Fitting a minibinder to a retroviral reverse transcriptase

How does a small protein cover an oily surface while satisfying the charges beside it? That is the problem at this site on the reverse transcriptase domain of the Gag-Pol polyprotein from avian leukosis virus subgroup A, where hydrophobic helices lie next to acidic side chains and polar loops. Every structure and binding outcome here is computed, and none should be taken as a measurement.

Here is the target: LQLGHIEPSLSCWNTPVFVIRKASGSYRLLHDLRAVNAKLVPFGAVQQGAPVLSALPRGWPLMVLDLKDCFFSIPLAEQDREAFAFTLPSVNNQAPARRFQWKVLPQGMTCSPTICQLVVGQVLEPLRLKHPSLRMLHYMDDLLLAASSHDGLEAAGEEVISTLERAGFTISPDKIQREPGVQYLGYKL

And here is the starting binder, with 66 residues and three helices: SSESEREFERFLRLFARLFGSPRITREGIEELIRKLAERVDDPEFRRVYKIMIAPLRIVLRFMPPQ

A model of the two together, with the target as the first chain:
Amino acid sequence: LQLGHIEPSLSCWNTPVFVIRKASGSYRLLHDLRAVNAKLVPFGAVQQGAPVLSALPRGWPLMVLDLKDCFFSIPLAEQDREAFAFTLPSVNNQAPARRFQWKVLPQGMTCSPTICQLVVGQVLEPLRLKHPSLRMLHYMDDLLLAASSHDGLEAAGEEVISTLERAGFTISPDKIQREPGVQYLGYKL
Amino acid sequence: SSESEREFERFLRLFARLFGSPRITREGIEELIRKLAERVDDPEFRRVYKIMIAPLRIVLRFMPPQ
């Protein structure tokens, strides 16, 4: 279970985990951020919603990009990783419990979508200034581009991909959508 | 306690105002980090405050220098 997203930890902090039993008899270990999320949910304001598609100019060519594993592309500062430490119990207590911590932004935290939106927004801000007519709507792993011309859209798309890749994000090349008939956030456009 | 809850609600309102603003500033994020660090010994909310510093520092890393 050692992915490049976690590392061993000596932290005094702990994020609770719990175990569920599947019908097959096997077990799955779940990260229990419910206590943290519950304290954040009453104020909803730490989480942003999906972009407003009705603001897109009619008839403009569209392109949809996929950011692979957006949260896992965002490293945690080393000094902050201790806050995300957790303990995996040993099977049948045959070995000491193991301690790990996240190296990247974990899933399941209520503010992770907001952070993803802000990071991508900051990475793309120079392009928004350079191309004021370009529309870039980002939500989680999905990025919609709209430009006034097909050639402008293609040039902008290449620049957006290069910029995001320099920032550490991965664009799924086999999932790039071009007109006609792009799908974005469950809509056919 | 009710005072701990009121401080937590104040934090959430400040967080929402900062990230709901059309312009997010480095100074604003740094100030929020400082306020959270002052509260990490709150026995009721210390874990939430500690965890929330991390995403703020991530945002600073991606902001342009002053």

We begin with two binder edits, F45Y and F62Y, after which the modelled interface is plausibly more stable. Position 45, in a loop, still rests on target K39, and position 62, in helix 3, still lies against target V119 and V123. Tyrosine keeps the ring and adds a hydroxyl, which may suit partly exposed positions, though the unchanged contacts do not explain the gain. Both edits enter the working design, our best so far and the basis for each comparison.

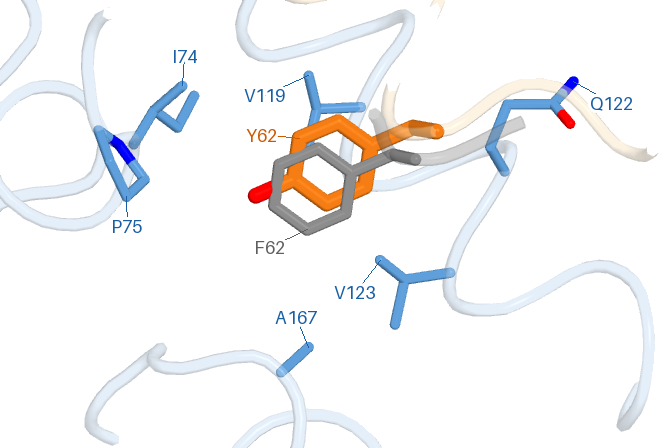
F62Y near target V119, V123 and A167, with the old side chain gray, the new one orange and target residues blue. Here and below, any dashes link polar atoms that lie close in one sampled model; only those that persist from model to model count as bonds in the text.

Next come R46M, R47F and I51F in helix 3, and predicted binding is weaker. M46 stays on target W13. F47 touches target W13 and V36 but gives up arginine's hydrogen bond to T15. F51 reaches beyond target V36 and F84 to L33, A83 and M109. The extra packing may not repay the lost polar contact, or the rings may crowd the site. We keep none of them.

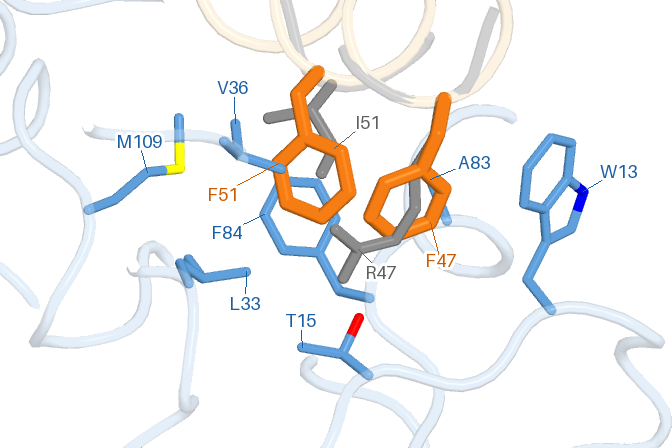
I51F and R47F among target W13, T15, V36 and F84.

In terms of predicted binding, Y45D with K50M is a step backward. Aspartate leaves target K39 despite their opposite charges, while methionine still touches target W13 and E82 but cannot form lysine's salt bridge to E82. Either loss could be responsible, and the working design stands.

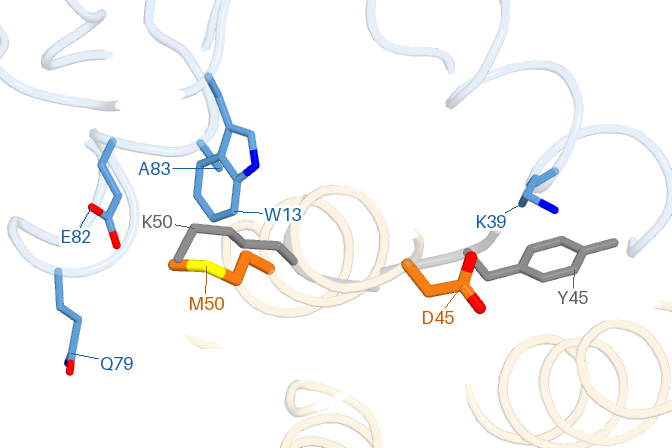
K50M and Y45D with target W13, K39 and E82.

My guess from the prediction is that F19L, in helix 1, leaves binding about unchanged. Leucine keeps target F43 and L118 and lets go of T114 and I115, suggesting that the ring's extra reach contributes little. The edit is not adopted at this step.

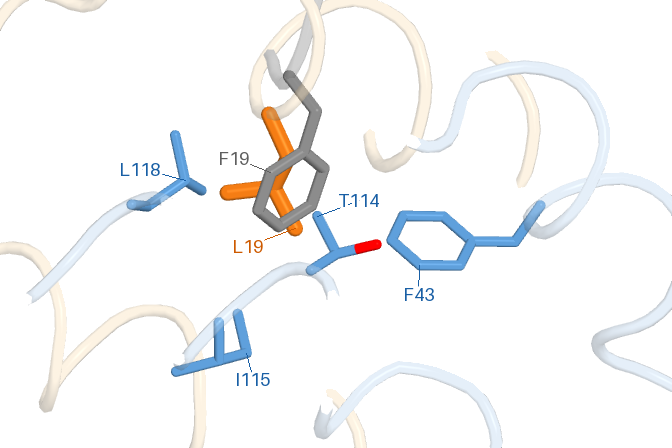
F19L beside target F43, T114, I115 and L118.

F15M, one turn along that helix, improves predicted binding. Both side chains lean on target F43, so the contacts offer no clear reason, although flexible methionine may settle against the ring more easily. M15 joins the working design.

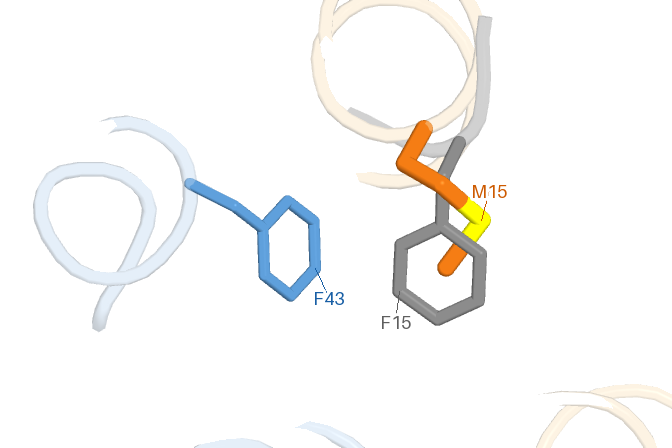
F15M beside target F43.

Carrying V48L and R61W in helix 3, the binder is expected to attach about as firmly as before. Leucine meets the same target residues as valine, V36 and K39. Tryptophan loses arginine's hydrogen bond to the backbone of target P75 and finds no lasting partner, so that bond may be dispensable or offset elsewhere. We leave both edits behind.

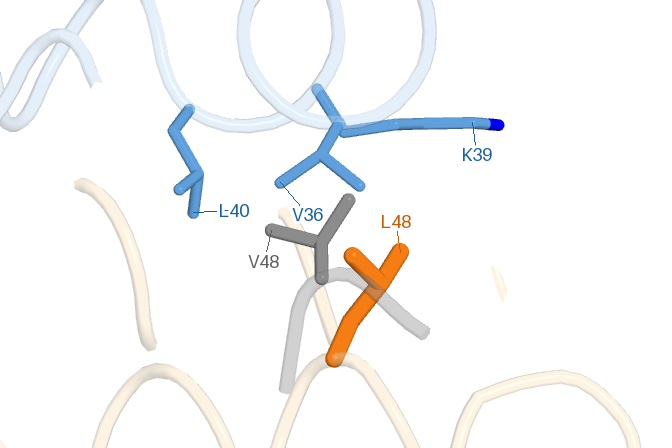
V48L near target V36, K39 and L40.

After L12S and K50R, the modelled interface is plausibly as stable as before. The small serine in helix 1 keeps target P42 but loses L40. Arginine retains the salt bridge to target E82, adds one to D80 and hydrogen bonds to the backbone of Q79. Gains and losses might cancel, or both might be minor. The pair is set aside.

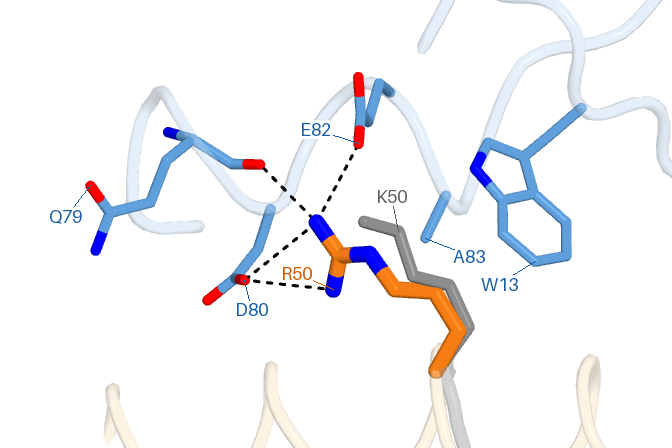
K50R with target W13, Q79, D80 and E82.

Predicted binding after R47F and A54K is far weaker. Beforehand, R47 touches target V36, and A54 sits against target D80 and F84. Afterward, the binder cannot be placed reliably, so there are no new contacts to trust. Lysine may be too large for alanine's space, even with an acid nearby, and R47F has now appeared in two losing variants. We cannot separate their effects, and both are dropped.

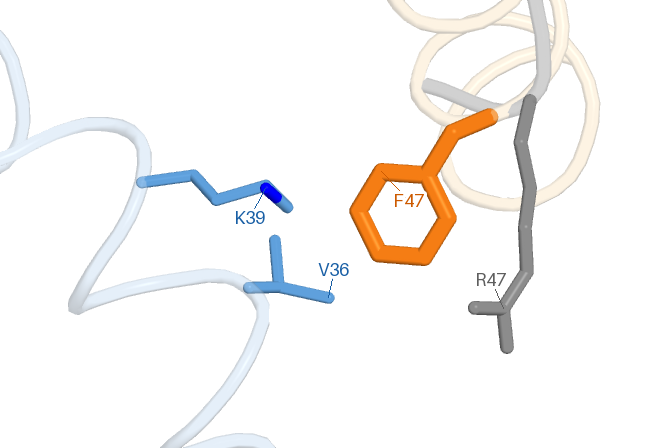
R47F near target V36 and K39, with the old binder laid onto the new pose.

In terms of predicted binding, the combination of E7R, F19L, K50R and P55L improves on the working design. Position 7 stays off the target, and L19 again holds target F43 and L118. R50 keeps the bridge to target E82 and adds the bond to the Q79 backbone. L55 retains target C111 and I115 and reaches M109, and replacing proline may also steady helix 3. Nearby, binder R47 gains hydrogen bonds to the target backbone at N14 and A83. No single edit can claim the credit, and all four go forward.

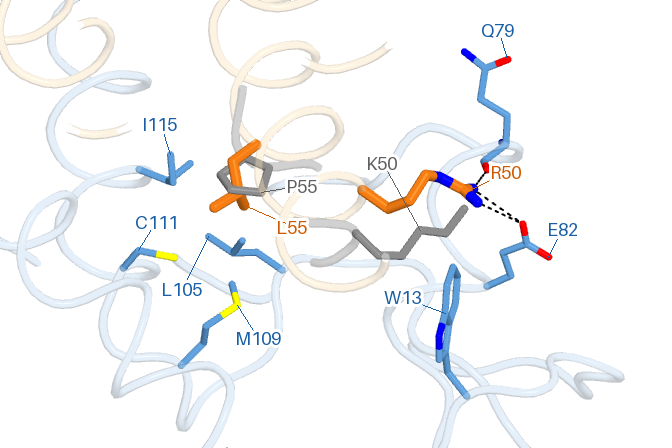
K50R and P55L with target W13, Q79, E82, M109, C111 and I115.

My reading of the prediction is that I24L with I29M strengthens binding slightly. Loop position 24 goes from grazing target L118 to resting on Q122, perhaps because leucine branches farther from the backbone. Position 29, in helix 2, has no regular target partner in either form. We keep both.

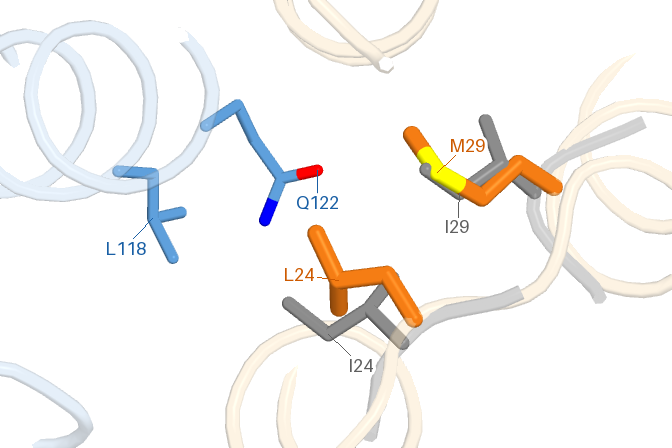
I24L and I29M, with target L118 and Q122.

L12S with V48I has essentially no effect on predicted binding. Where leucine lies against target L40, P42 and F43, serine only brushes K39, P42 and F43. Isoleucine keeps target K39 and trades L40 for V36. Position 12 again seems tolerant, but neither edit is retained.

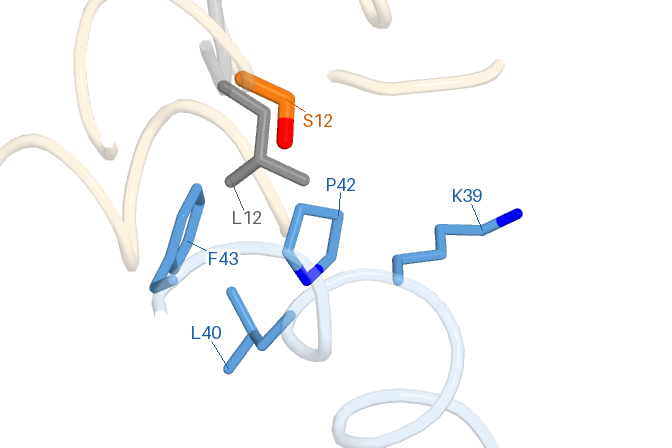
L12S near target K39, L40, P42 and F43.

Carrying L14R, K35E and E38R, the binder is predicted to attach slightly more firmly. These positions in helices 1 and 2 make no persistent target contact before or after, so the interface does not explain it. The new charges might favor the binder's own fold. All three enter the working design.

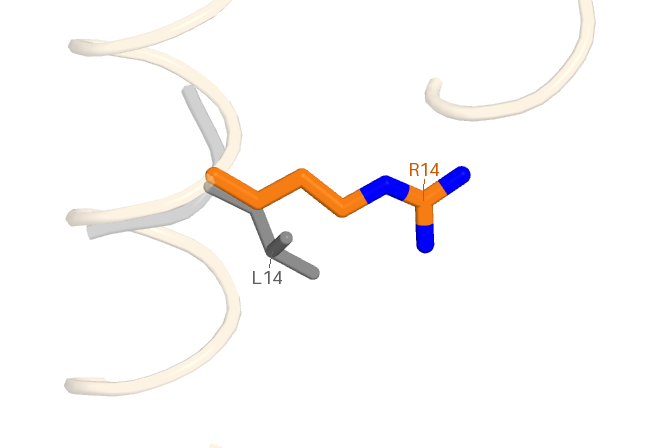
L14R, with no target residue close enough to draw.

The modelled interface after F11L, L12R, Y45F and R46Q is plausibly as stable as before. Position 11 remains off the target. R12 keeps target P42 and F43, probably through its hydrocarbon stem, and adds a hydrogen bond to the K39 backbone. F45 and Q46 preserve the contacts with target K39 and W13, while binder R50 loses its bond to target Q79. The working design stays as it is.

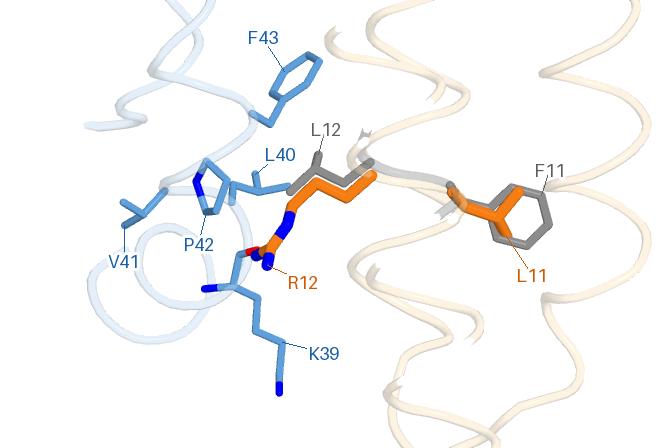
L12R and F11L, with target K39, P42 and F43.

Computed binding after S21A is weaker. Neither residue at this loop position holds the target, yet binder L19, L24 and V48 lose target L118, Q122 and L40, respectively, while other contacts form. Serine's hydroxyl may help shape the loop and position its neighbors, and S21 stays.

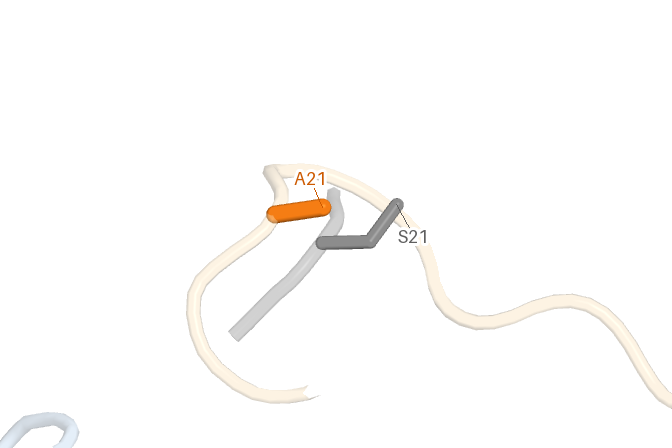
S21A, with no target residue close enough to draw.

For predicted binding, A37Q with V48I is neither a gain nor a loss. Position 37, in helix 2, remains clear of the target. Isoleucine adds target V36 to valine's K39 and L40 without evident benefit, and we take neither edit.

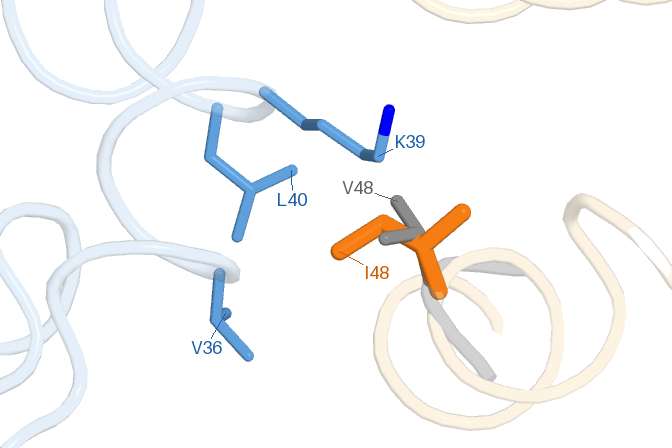
V48I among target V36, K39 and L40.

My guess from the model is that V48I alone leaves binding about the same. Both residues touch target K39 and L40, so the extra carbon appears to be tolerated but unnecessary. Valine remains.

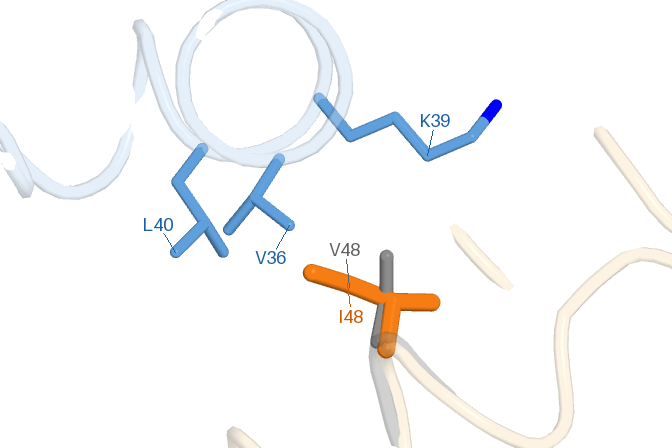
V48I beside target V36, K39 and L40.

Together, L18I, A37Q and R46Q weaken predicted binding. Positions 18 and 37 have no lasting target contact either way, and glutamine stays on target W13 as arginine does. As with S21A, the binder's L19, L24 and V48 slip off target L118, Q122 and L40. Since A37Q and R46Q have each appeared in neutral variants, I suspect that the branched isoleucine disturbs helix 1, though nothing isolates it. The edits are discarded.

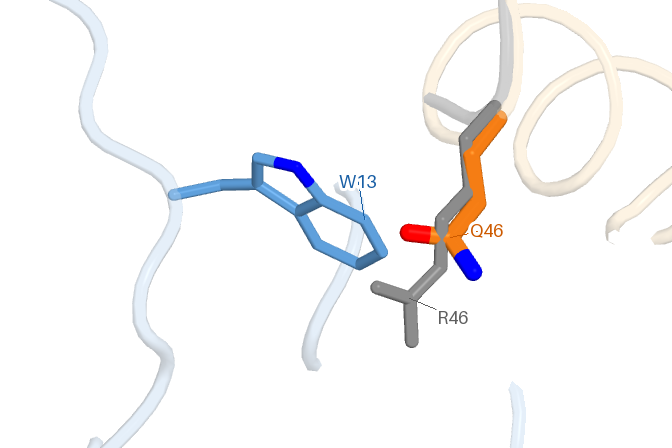
R46Q beside target W13.

The best design overall therefore carries E7R, L14R, F15M, F19L, I24L, I29M, K35E, E38R, F45Y, K50R, P55L and F62Y. It is predicted to bind far better than the start, with moderate confidence in the modelled interface.

Here is its sequence: SSESERRFERFLRRMARLLGSPRLTREGMEELIRELARRVDDPEYRRVYRIMIALLRIVLRYMPPQ

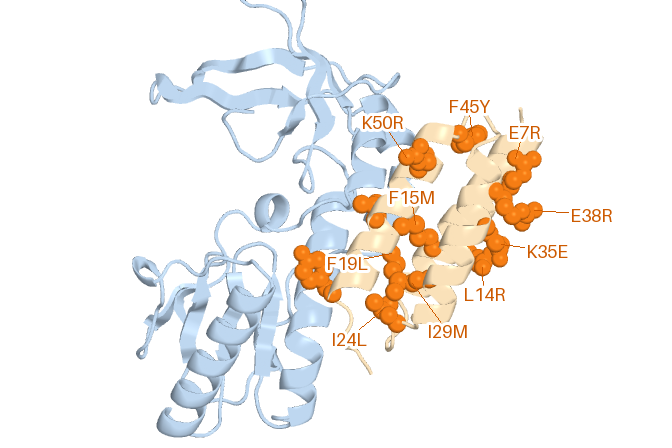
The final complex, with the target pale blue, the binder pale orange and side chains that differ from the start as orange spheres.

So what does this target want? The predictions favor a helix 3 that combines two chemistries. On the polar side, binder R47 hydrogen bonds to target T15 and nearby backbone, while binder R50 and R57 pair with target E82 and D80. On the oily side, binder I51, L55, I58 and Y62 cover target F84, I115, I74 and V119, respectively. Around that helix, they favor methionine at binder position 15 against target F43, an aromatic ring at 45 against target K39, and leucines at 19 and 24 against target L118 and Q122. Binder position 48 accepts valine, leucine or isoleucine, and position 12 tolerates polar residues.

The predictions argue against replacing binder S21 with alanine. With less certainty, because the edits come in groups, they also discourage phenylalanine at 47 or 51, aspartate at 45, losing the positive charge at 50, isoleucine at 18, and a long, charged side chain in place of the small alanine at 54.